Designing a minibinder for a carrier domain

The surface this binder covers is a helical stretch of its target, together with nearby loop residues, where greasy side chains lie beside charged ones. The target is a carrier domain-containing protein from Streptosporangiales, and the binder has 93 residues. All structures and outcomes here are model predictions, and none comes from an experiment.

Target sequence: MTADAGRLERELADMIAGVSGGGISAEEVLAGEHPLSALGLTSLARIHLIDEIEDAYGVDIDLRGELPTFEHVGTLATALASLLEGDAA

Starting binder: SERRELPNGNTVEEDEDEDGDKMRLYAILRDVKRGIDYIFELERDGDDIRLAVYSERGDERFRIKDEKIFRLLKKAIIAGDLEAILDLVAEYQ

A model of the two together, with the target as the first chain:
Amino acid sequence: MTADAGRLERELADMIAGVSGGGISAEEVLAGEHPLSALGLTSLARIHLIDEIEDAYGVDIDLRGELPTFEHVGTLATALASLLEGDAA
Amino acid sequence: SERRELPNGNTVEEDEDEDGDKMRLYAILRDVKRGIDYIFELERDGDDIRLAVYSERGDERFRIKDEKIFRLLKKAIIAGDLEAILDLVAEYQ
């Protein structure tokens, strides 16, 4: 994991905890032992999370093909890093 | 315009002009637990944003004044996420 991906994971974990209203801790997210839906992330909270990510990082997330990406912060961070690389290029 | 079918037989169709000034998003989504079909029609004409919701229980129409709510509704409908759509409609009231 690169330093950038690690930073993204921590930032995303904090956002996930925030949109969950405190029902999910950043530590639980970073542990990666359970999918986010199993930790209690609701459908509405996930939509809020995606909107928050788009706003914070200036990216546009295509929901039609990437639903499994949102079950683990590691895969989400990797996908986000790829989007950010596309912008920089 | 684009039409996409979701895995559970739901249908999502989007039609947007080049400027993004007019948009129509139409979806048929099934509540699998109850066997009820919902039809959602999200329309935008400049600043005029409207959501129509049709079901066996009747129809409701909403004027959407908040750009963030519009973005969230659009995302939820495109994802076919009935629970998120209904929660958004309930909270927007």
């Amino acid at each position: 994991m690169t330093a950038d991906a690690g930073r993204l994971e921590r930032e995303l974990a904090d956002m996930i905890a925030g949109v969950s209203g405190g029902g999910i801790s950043a530590e639980e997210v970073l542990a990666g032992e359970h999918p986010l839906s199993a930790l209690g992330l609701t459908s509405l909270a996930r939509i809020h999370l995606i909107d928050e990510i788009e706003d914070a990082y200036g990216v546009d997330i295509d929901l039609r093909g990437e639903l499994p990406t949102f079950e683990h912060v590691g895969t989400l961070a990797t996908a986000l890093a790829s989007l950010l690389e596309g912008d920089a290029a | 315009s684009e039409r996409r079918e979701l895995p559970n037989g739901n249908t999502v169709e989007e039609d947007e002009d080049e400027d993004g000034d007019k948009m129509r998003l139409y979806a048929i989504l099934r509540d699998v637990k109850r066997g009820i079909d919902y039809i959602f029609e999200l329309e935008r004409d400049g600043d005029d944003i409207r959501l129509a919701v049709y079901s066996e229980r009747g129809d409701e129409r909403f004027r959407i004044k908040d750009e963030k709510i519009f973005r969230l509704l659009k995302k939820a409908i495109i994802a076919g996420d009935l629970e998120a759509i209904l929660d958004l409609v309930a909270e927007y009231q």

At the outset, the binder's first helix lies across the target's I47, H48, I50, D51 and L63, with salt bridges to D51 and E54. Its second helix meets the target's S43 and L44, and its N-terminal end reaches the target's R64. Each design is compared with the working design, the best one so far.

1. Will E83D and A84V let the binder engage the target more strongly? Both original residues lie in the second helix against the target's S43, and E83 hydrogen-bonds to it. No, predicted binding is far weaker, and the model cannot place the binder with confidence. A shorter acid may miss the serine, or valine may crowd it; the pair does not tell us which.

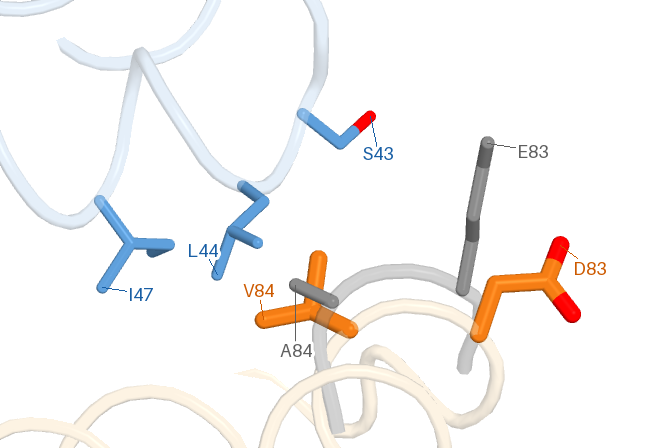
E83D and A84V beside the target's S43, L44 and I47, with old side chains gray, new ones orange and target residues blue. Dashes in these pictures mark polar contacts in a single prediction; the discussion ignores those that don't recur across predictions.

2. What should we expect from L88F, which replaces a second-helix leucine resting on the target's L44? Binding is likely much impaired, and no reliable pose emerges. Both side chains are hydrophobic, so the trouble is probably shape: a broad, rigid ring may not fit where leucine does.

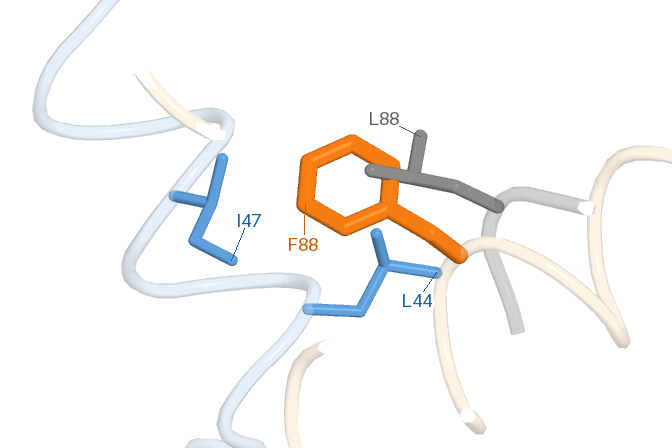
L88F beside the target's L44 and I47.

3. With L72H and A76I in the first helix, is binding tightened or loosened? L72 lies against the target's I47, H48 and D51, and A76 against I47. Greatly loosened, by the look of the prediction, which settles on no clear arrangement. Histidine brings polarity to a greasy contact and isoleucine adds bulk, and either could spoil the fit around the target's I47.

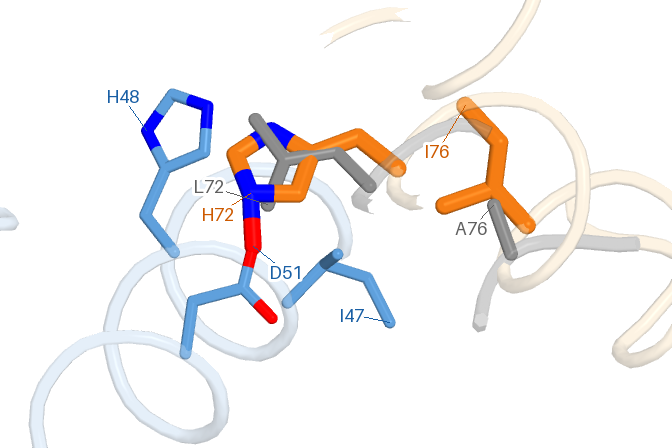
L72H and A76I beside the target's I47, H48 and D51.

4. Do K68N and A84L make a weaker or stronger partner? K68, in the first helix, only grazes the target's H48 and D51, while A84 sits against its S43. Much weaker, the model suggests, and the binder's position becomes uncertain. A second larger residue at 84 makes crowding a suspect, though the lost lysine could also matter.

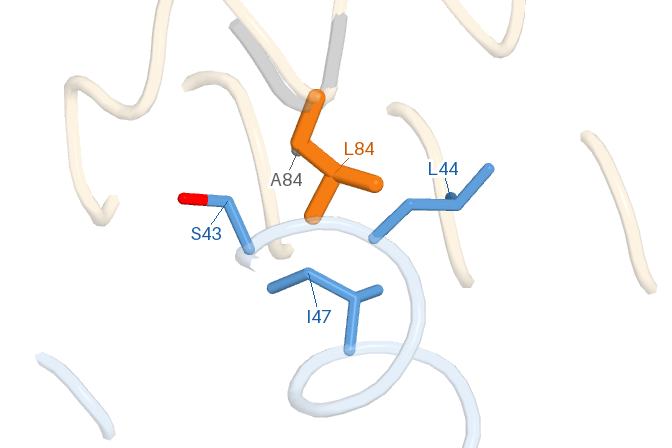
A84L near the target's S43, L44 and I47, with the variant laid onto the earlier design's pose.

5. Do L88V and E91S damage the interface? In the second helix, L88 presses on the target's L44 and E91 just brushes it. Yes, binding likely suffers badly. V88 hardly reaches that leucine, and S91 has no lasting contact. The binder's K68 gains a salt bridge to the target's D51, but A76 leaves the target's I47. Shortening both side chains plausibly leaves L44 poorly covered.

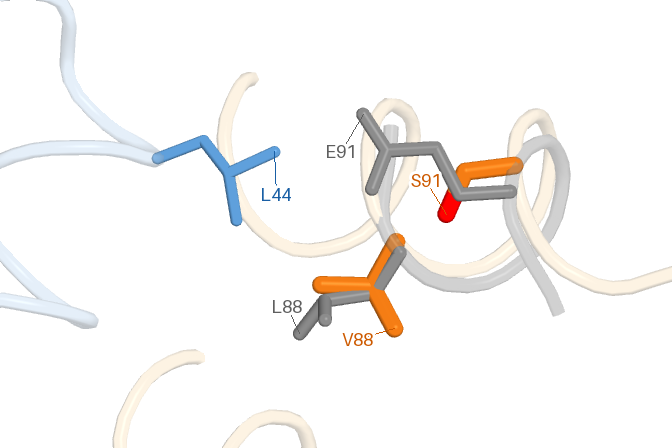
L88V and E91S beside the target's L44.

6. Does binding drop with K68L and K75R? K68 is marginal to the target's H48 and D51, whereas K75, in the same helix, lies along its I47, I50, D51 and L63 and forms salt bridges with D51 and E54. Yes, predicted binding drops steeply, leaving no trustworthy pose. Arginine keeps the charge, but its wider tip may fit poorly; removing a positive charge at 68 may also contribute.

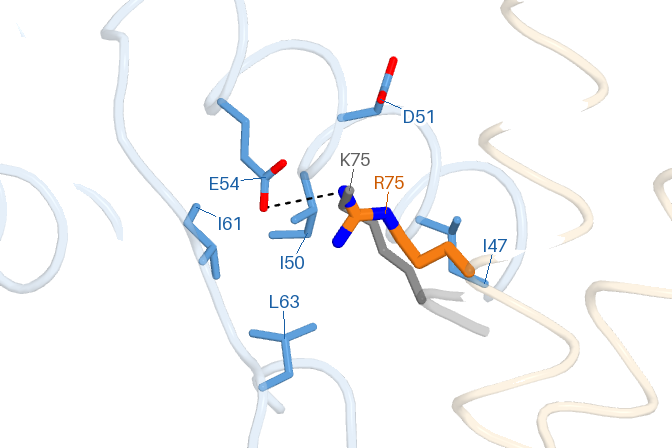
K75R beside the target's I47, I50, D51, E54, I61 and L63.

7. Will R4Q and E91Q give a firmer hold on the target? R4, on the first strand, leans on the target's R64 despite their shared charge, and E91 skims its L44. Yes, the predicted hold is firmer, and this becomes the working design. Q4 hydrogen-bonds to R64 and still rests against it, while Q91 remains peripheral. The binder's I78 and A84 gain contacts with the target's L63 and L44 respectively, and A76 loses I47. The hydrogen bond may help in this setting, but neither edit can claim the gain alone.

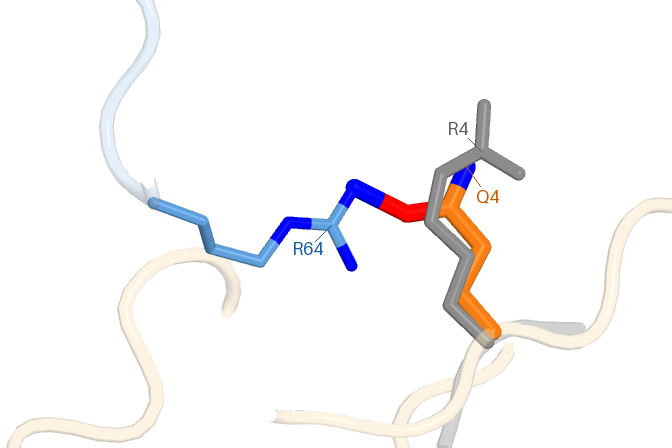
R4Q beside the target's R64, with the old binder laid onto the new pose.

8. What is the expected effect of Y54R, at a fifth-strand position with no steady hold on the target? Binding is likely comparable to that of the working design. The arginine finds no lasting partner either, which presumably explains why so different a side chain matters so little. The edit is not kept.

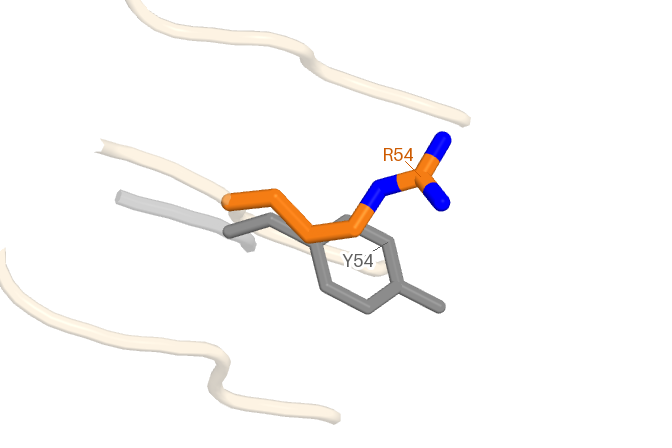
Y54R, with no target residue close enough to draw.

9. Does D87F, replacing a second-helix aspartate that lies against the target's L44, tighten or loosen binding? It loosens it greatly, according to the model. F87 still touches L44, and the binder's D81 picks up the target's I47, but A84 comes away from its S43. A ring beside a leucine sounds attractive, yet it may shift the helix; the contacts alone do not explain so large a loss.

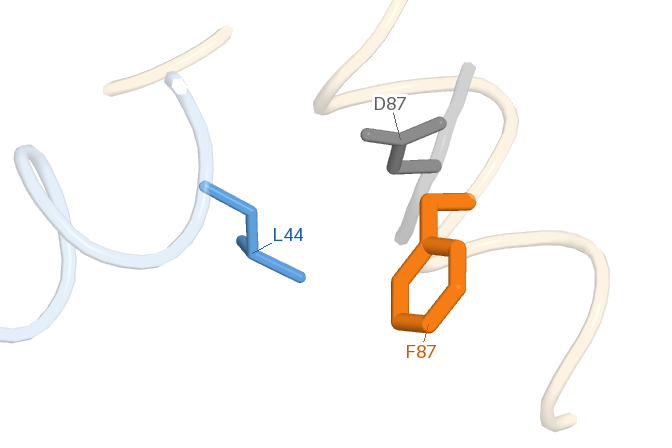
D87F beside the target's L44.

10. Is the design with E83A and L88Q a weaker or stronger partner? E83 hydrogen-bonds to the target's S43, and L88 covers its L44. Weaker, it appears from the prediction. A83 loses the hydrogen bond and most of the contact, Q88 still meets L44, and the binder's I78 slips off the target's L63. Glutamine may supply the reach of leucine without its greasiness, though the loss at 83 could equally be responsible.

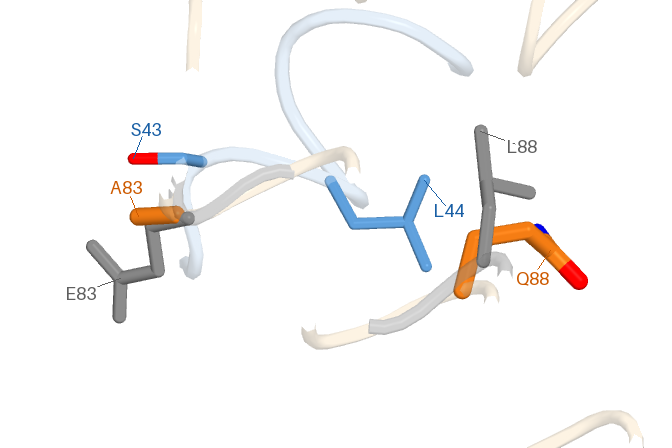
E83A and L88Q beside the target's S43 and L44.

11. Do L72H and A79V harm the interface? L72 sits on the target's I47, H48 and D51, and A79, farther along the first helix, lightly touches its I47 and L63. Yes, binding likely suffers severely, and the model finds no convincing placement. Histidine at 72 now appears in two such designs, which casts suspicion on it, although each carries another edit.

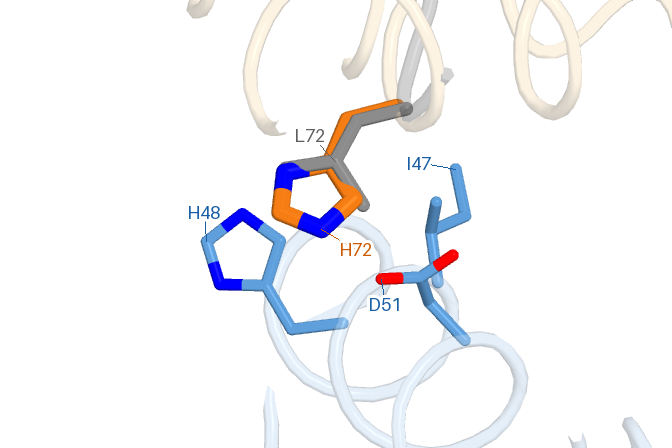
L72H beside the target's I47, H48 and D51.

12. Does binding fall with A79L alone, where the alanine only skirts the target's I47 and L63? No, it holds steady in the prediction. L79 nestles against both residues, and the binder's D81 gains a hydrogen bond to the target's S43. There seems to be room for leucine, but the extra contacts bring no clear advantage, so the working design keeps A79.

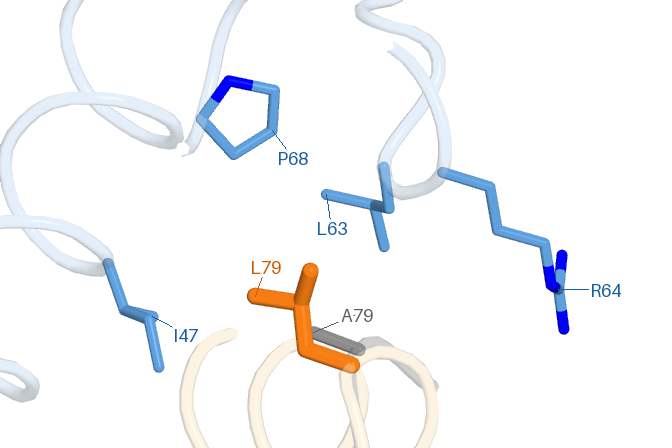
A79L beside the target's I47, L63, R64 and P68.

13. Will A84M, replacing an alanine tucked against the target's S43 and L44, strengthen the association? No, it is predicted to be far weaker, with no dependable pose. This time the edit stands alone. Taken with valine and leucine at the same position, it suggests that the second helix approaches too closely for a larger side chain, even a flexible one.

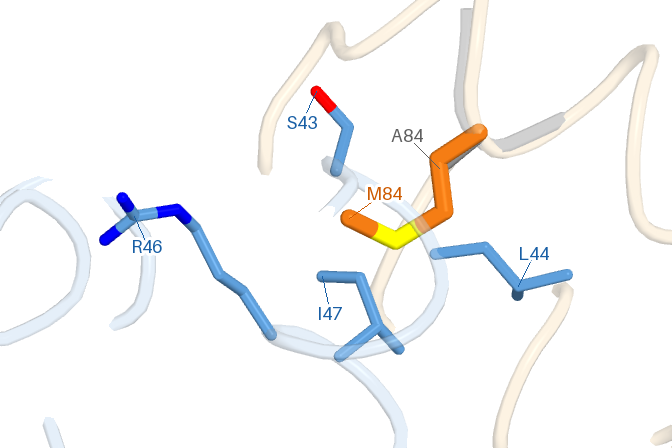
A84M near the target's S43, L44, R46 and I47, with the variant laid onto the earlier design's pose.

14. How should K75N and L88W fare? K75 lies over the target's I47 and L63 and pairs with its D51 and E54, while L88 meets its L44. Binding is likely much impaired, and the pose is left unresolved. Asparagine lacks lysine's charge and reach, and tryptophan is bigger than the phenylalanine already tried at 88, so either could account for the loss.

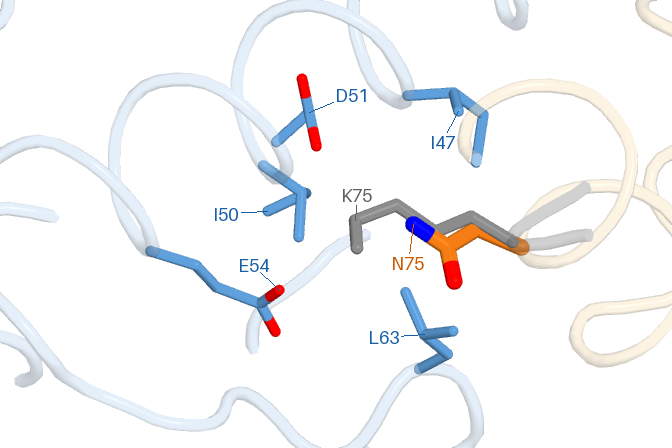
K75N near the target's I47, I50, D51, E54 and L63, with the variant laid onto the earlier design's pose.

15. With E16L on the second strand and I69T in the first helix, is binding tightened or loosened? Neither original residue keeps steady contact with the target. Tightened, to judge by the model, and both edits enter the working design. The new residues stay off the target too, but the binder's E14 now forms a salt bridge with the target's R64. The effect is presumably indirect, perhaps a small shift in how the strand sits, and we cannot assign it to either edit.

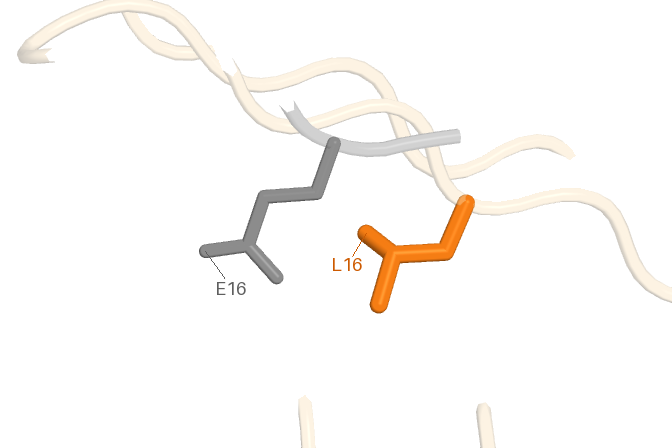
E16L, with the old binder laid onto the new pose and no target residue close enough to draw.

16. Does Q4R, which restores the starting arginine, make a weaker or stronger partner? Q4 rests on the target's R64 and hydrogen-bonds to it. Stronger, the prediction indicates, and the edit is carried forward. R4 again lies against R64, like charge beside like. The binder's P7 gains contact with the target's T69 and A76 regains I47, though K75 loses I47; I78 trades a backbone hydrogen bond to R64 for packing against it. Perhaps the E14 salt bridge now offsets the repulsion. The earlier gain with glutamine may have depended on its surroundings, or come from E91Q.

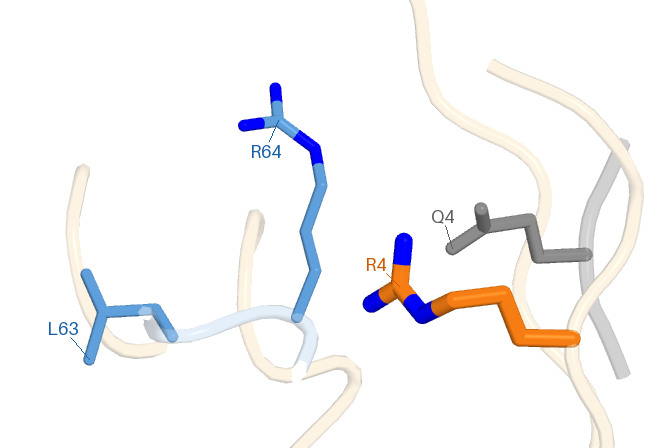
Q4R beside the target's L63 and R64.

17. Is the interface damaged by L88I, at the leucine that covers the target's L44? No, binding likely holds. I88 keeps the contact, probably because it matches leucine in size and greasiness, unlike the other replacements tried here. With no clear gain, the working design retains L88.

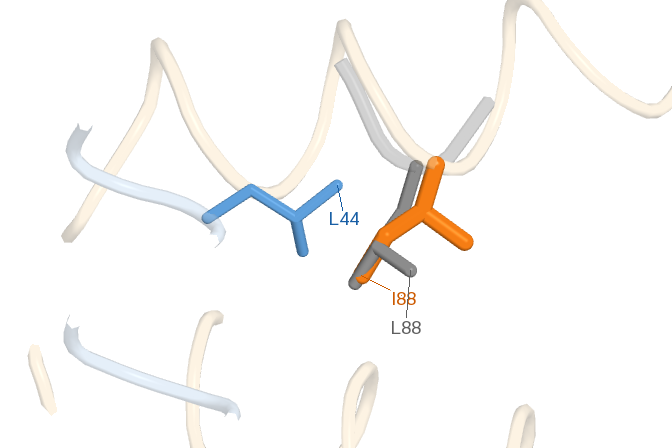
L88I beside the target's L44.

18. Does binding drop with K75L and E83S? K75 lies along the target's I50 and L63 and bridges to its D51 and E54, while E83 rests on its S43. Yes, computed binding drops. L75 packs against the target's I47, I50, D51 and L63 but cannot form salt bridges, and S83 scarcely reaches S43. The binder's K68 takes up a bridge to D51, while D87 leaves the target's L44. Greasy packing may be an incomplete substitute for lysine's charge, though the serine could share the blame.

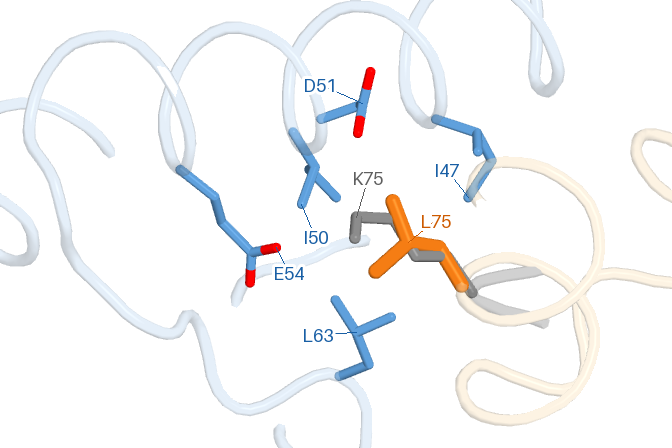
K75L beside the target's I47, I50, D51, E54 and L63.

19. Will E14L and D87E let the binder engage more strongly? E14 forms the salt bridge with the target's R64, and D87 lies against its L44. No, less strongly, the model predicts. L14 makes only glancing contact with R64, while E87 stays on L44. The binder's A79 gains the target's L63, but P7 loses its T69. The broken salt bridge is a plausible cause, although the longer acid at 87 is not cleared.

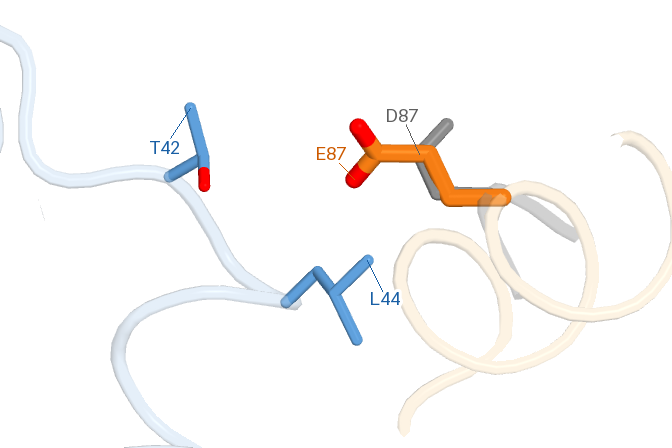
D87E beside the target's T42 and L44.

The best design overall is the sixteenth, which differs from the start by E16L, I69T and E91Q. It is predicted to bind far better than the starting binder, with a confidently modelled interface, although none of these edits makes a substantial contact with the target.

Final binder: SERRELPNGNTVEEDLDEDGDKMRLYAILRDVKRGIDYIFELERDGDDIRLAVYSERGDERFRIKDEKTFRLLKKAIIAGDLEAILDLVAQYQ

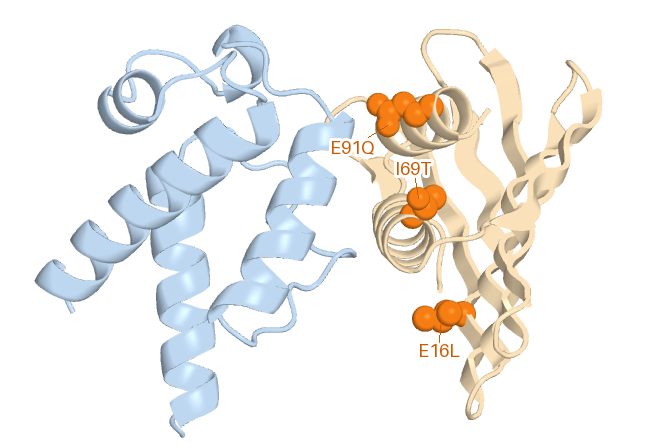
The whole final complex, with the target pale blue, the binder pale orange and side chains that differ from the start as orange spheres.

What, then, does this target want? Along the binder's first helix, the predictions favor greasy L72 and small A76 over the target's I47, I78 against its L63 and R64, and positive R71 and K75 facing its acidic D51, with K75 also reaching E54. Every design that changes 72 or 75 is predicted to bind less well, though each includes a second edit.

At the target's S43 and L44, the predictions favor a close fit: alanine at binder position 84, leucine or isoleucine at 88, and the original D81, E83 and D87. Around the target's R64, they favor acidic E14 together with R4, with P7 resting on the target's T69 nearby. They argue most clearly against added bulk at 84 and aromatic rings at 87 or 88. Position 79 accepts leucine without a predicted gain, so an extra contact is not in itself a reason to keep an edit.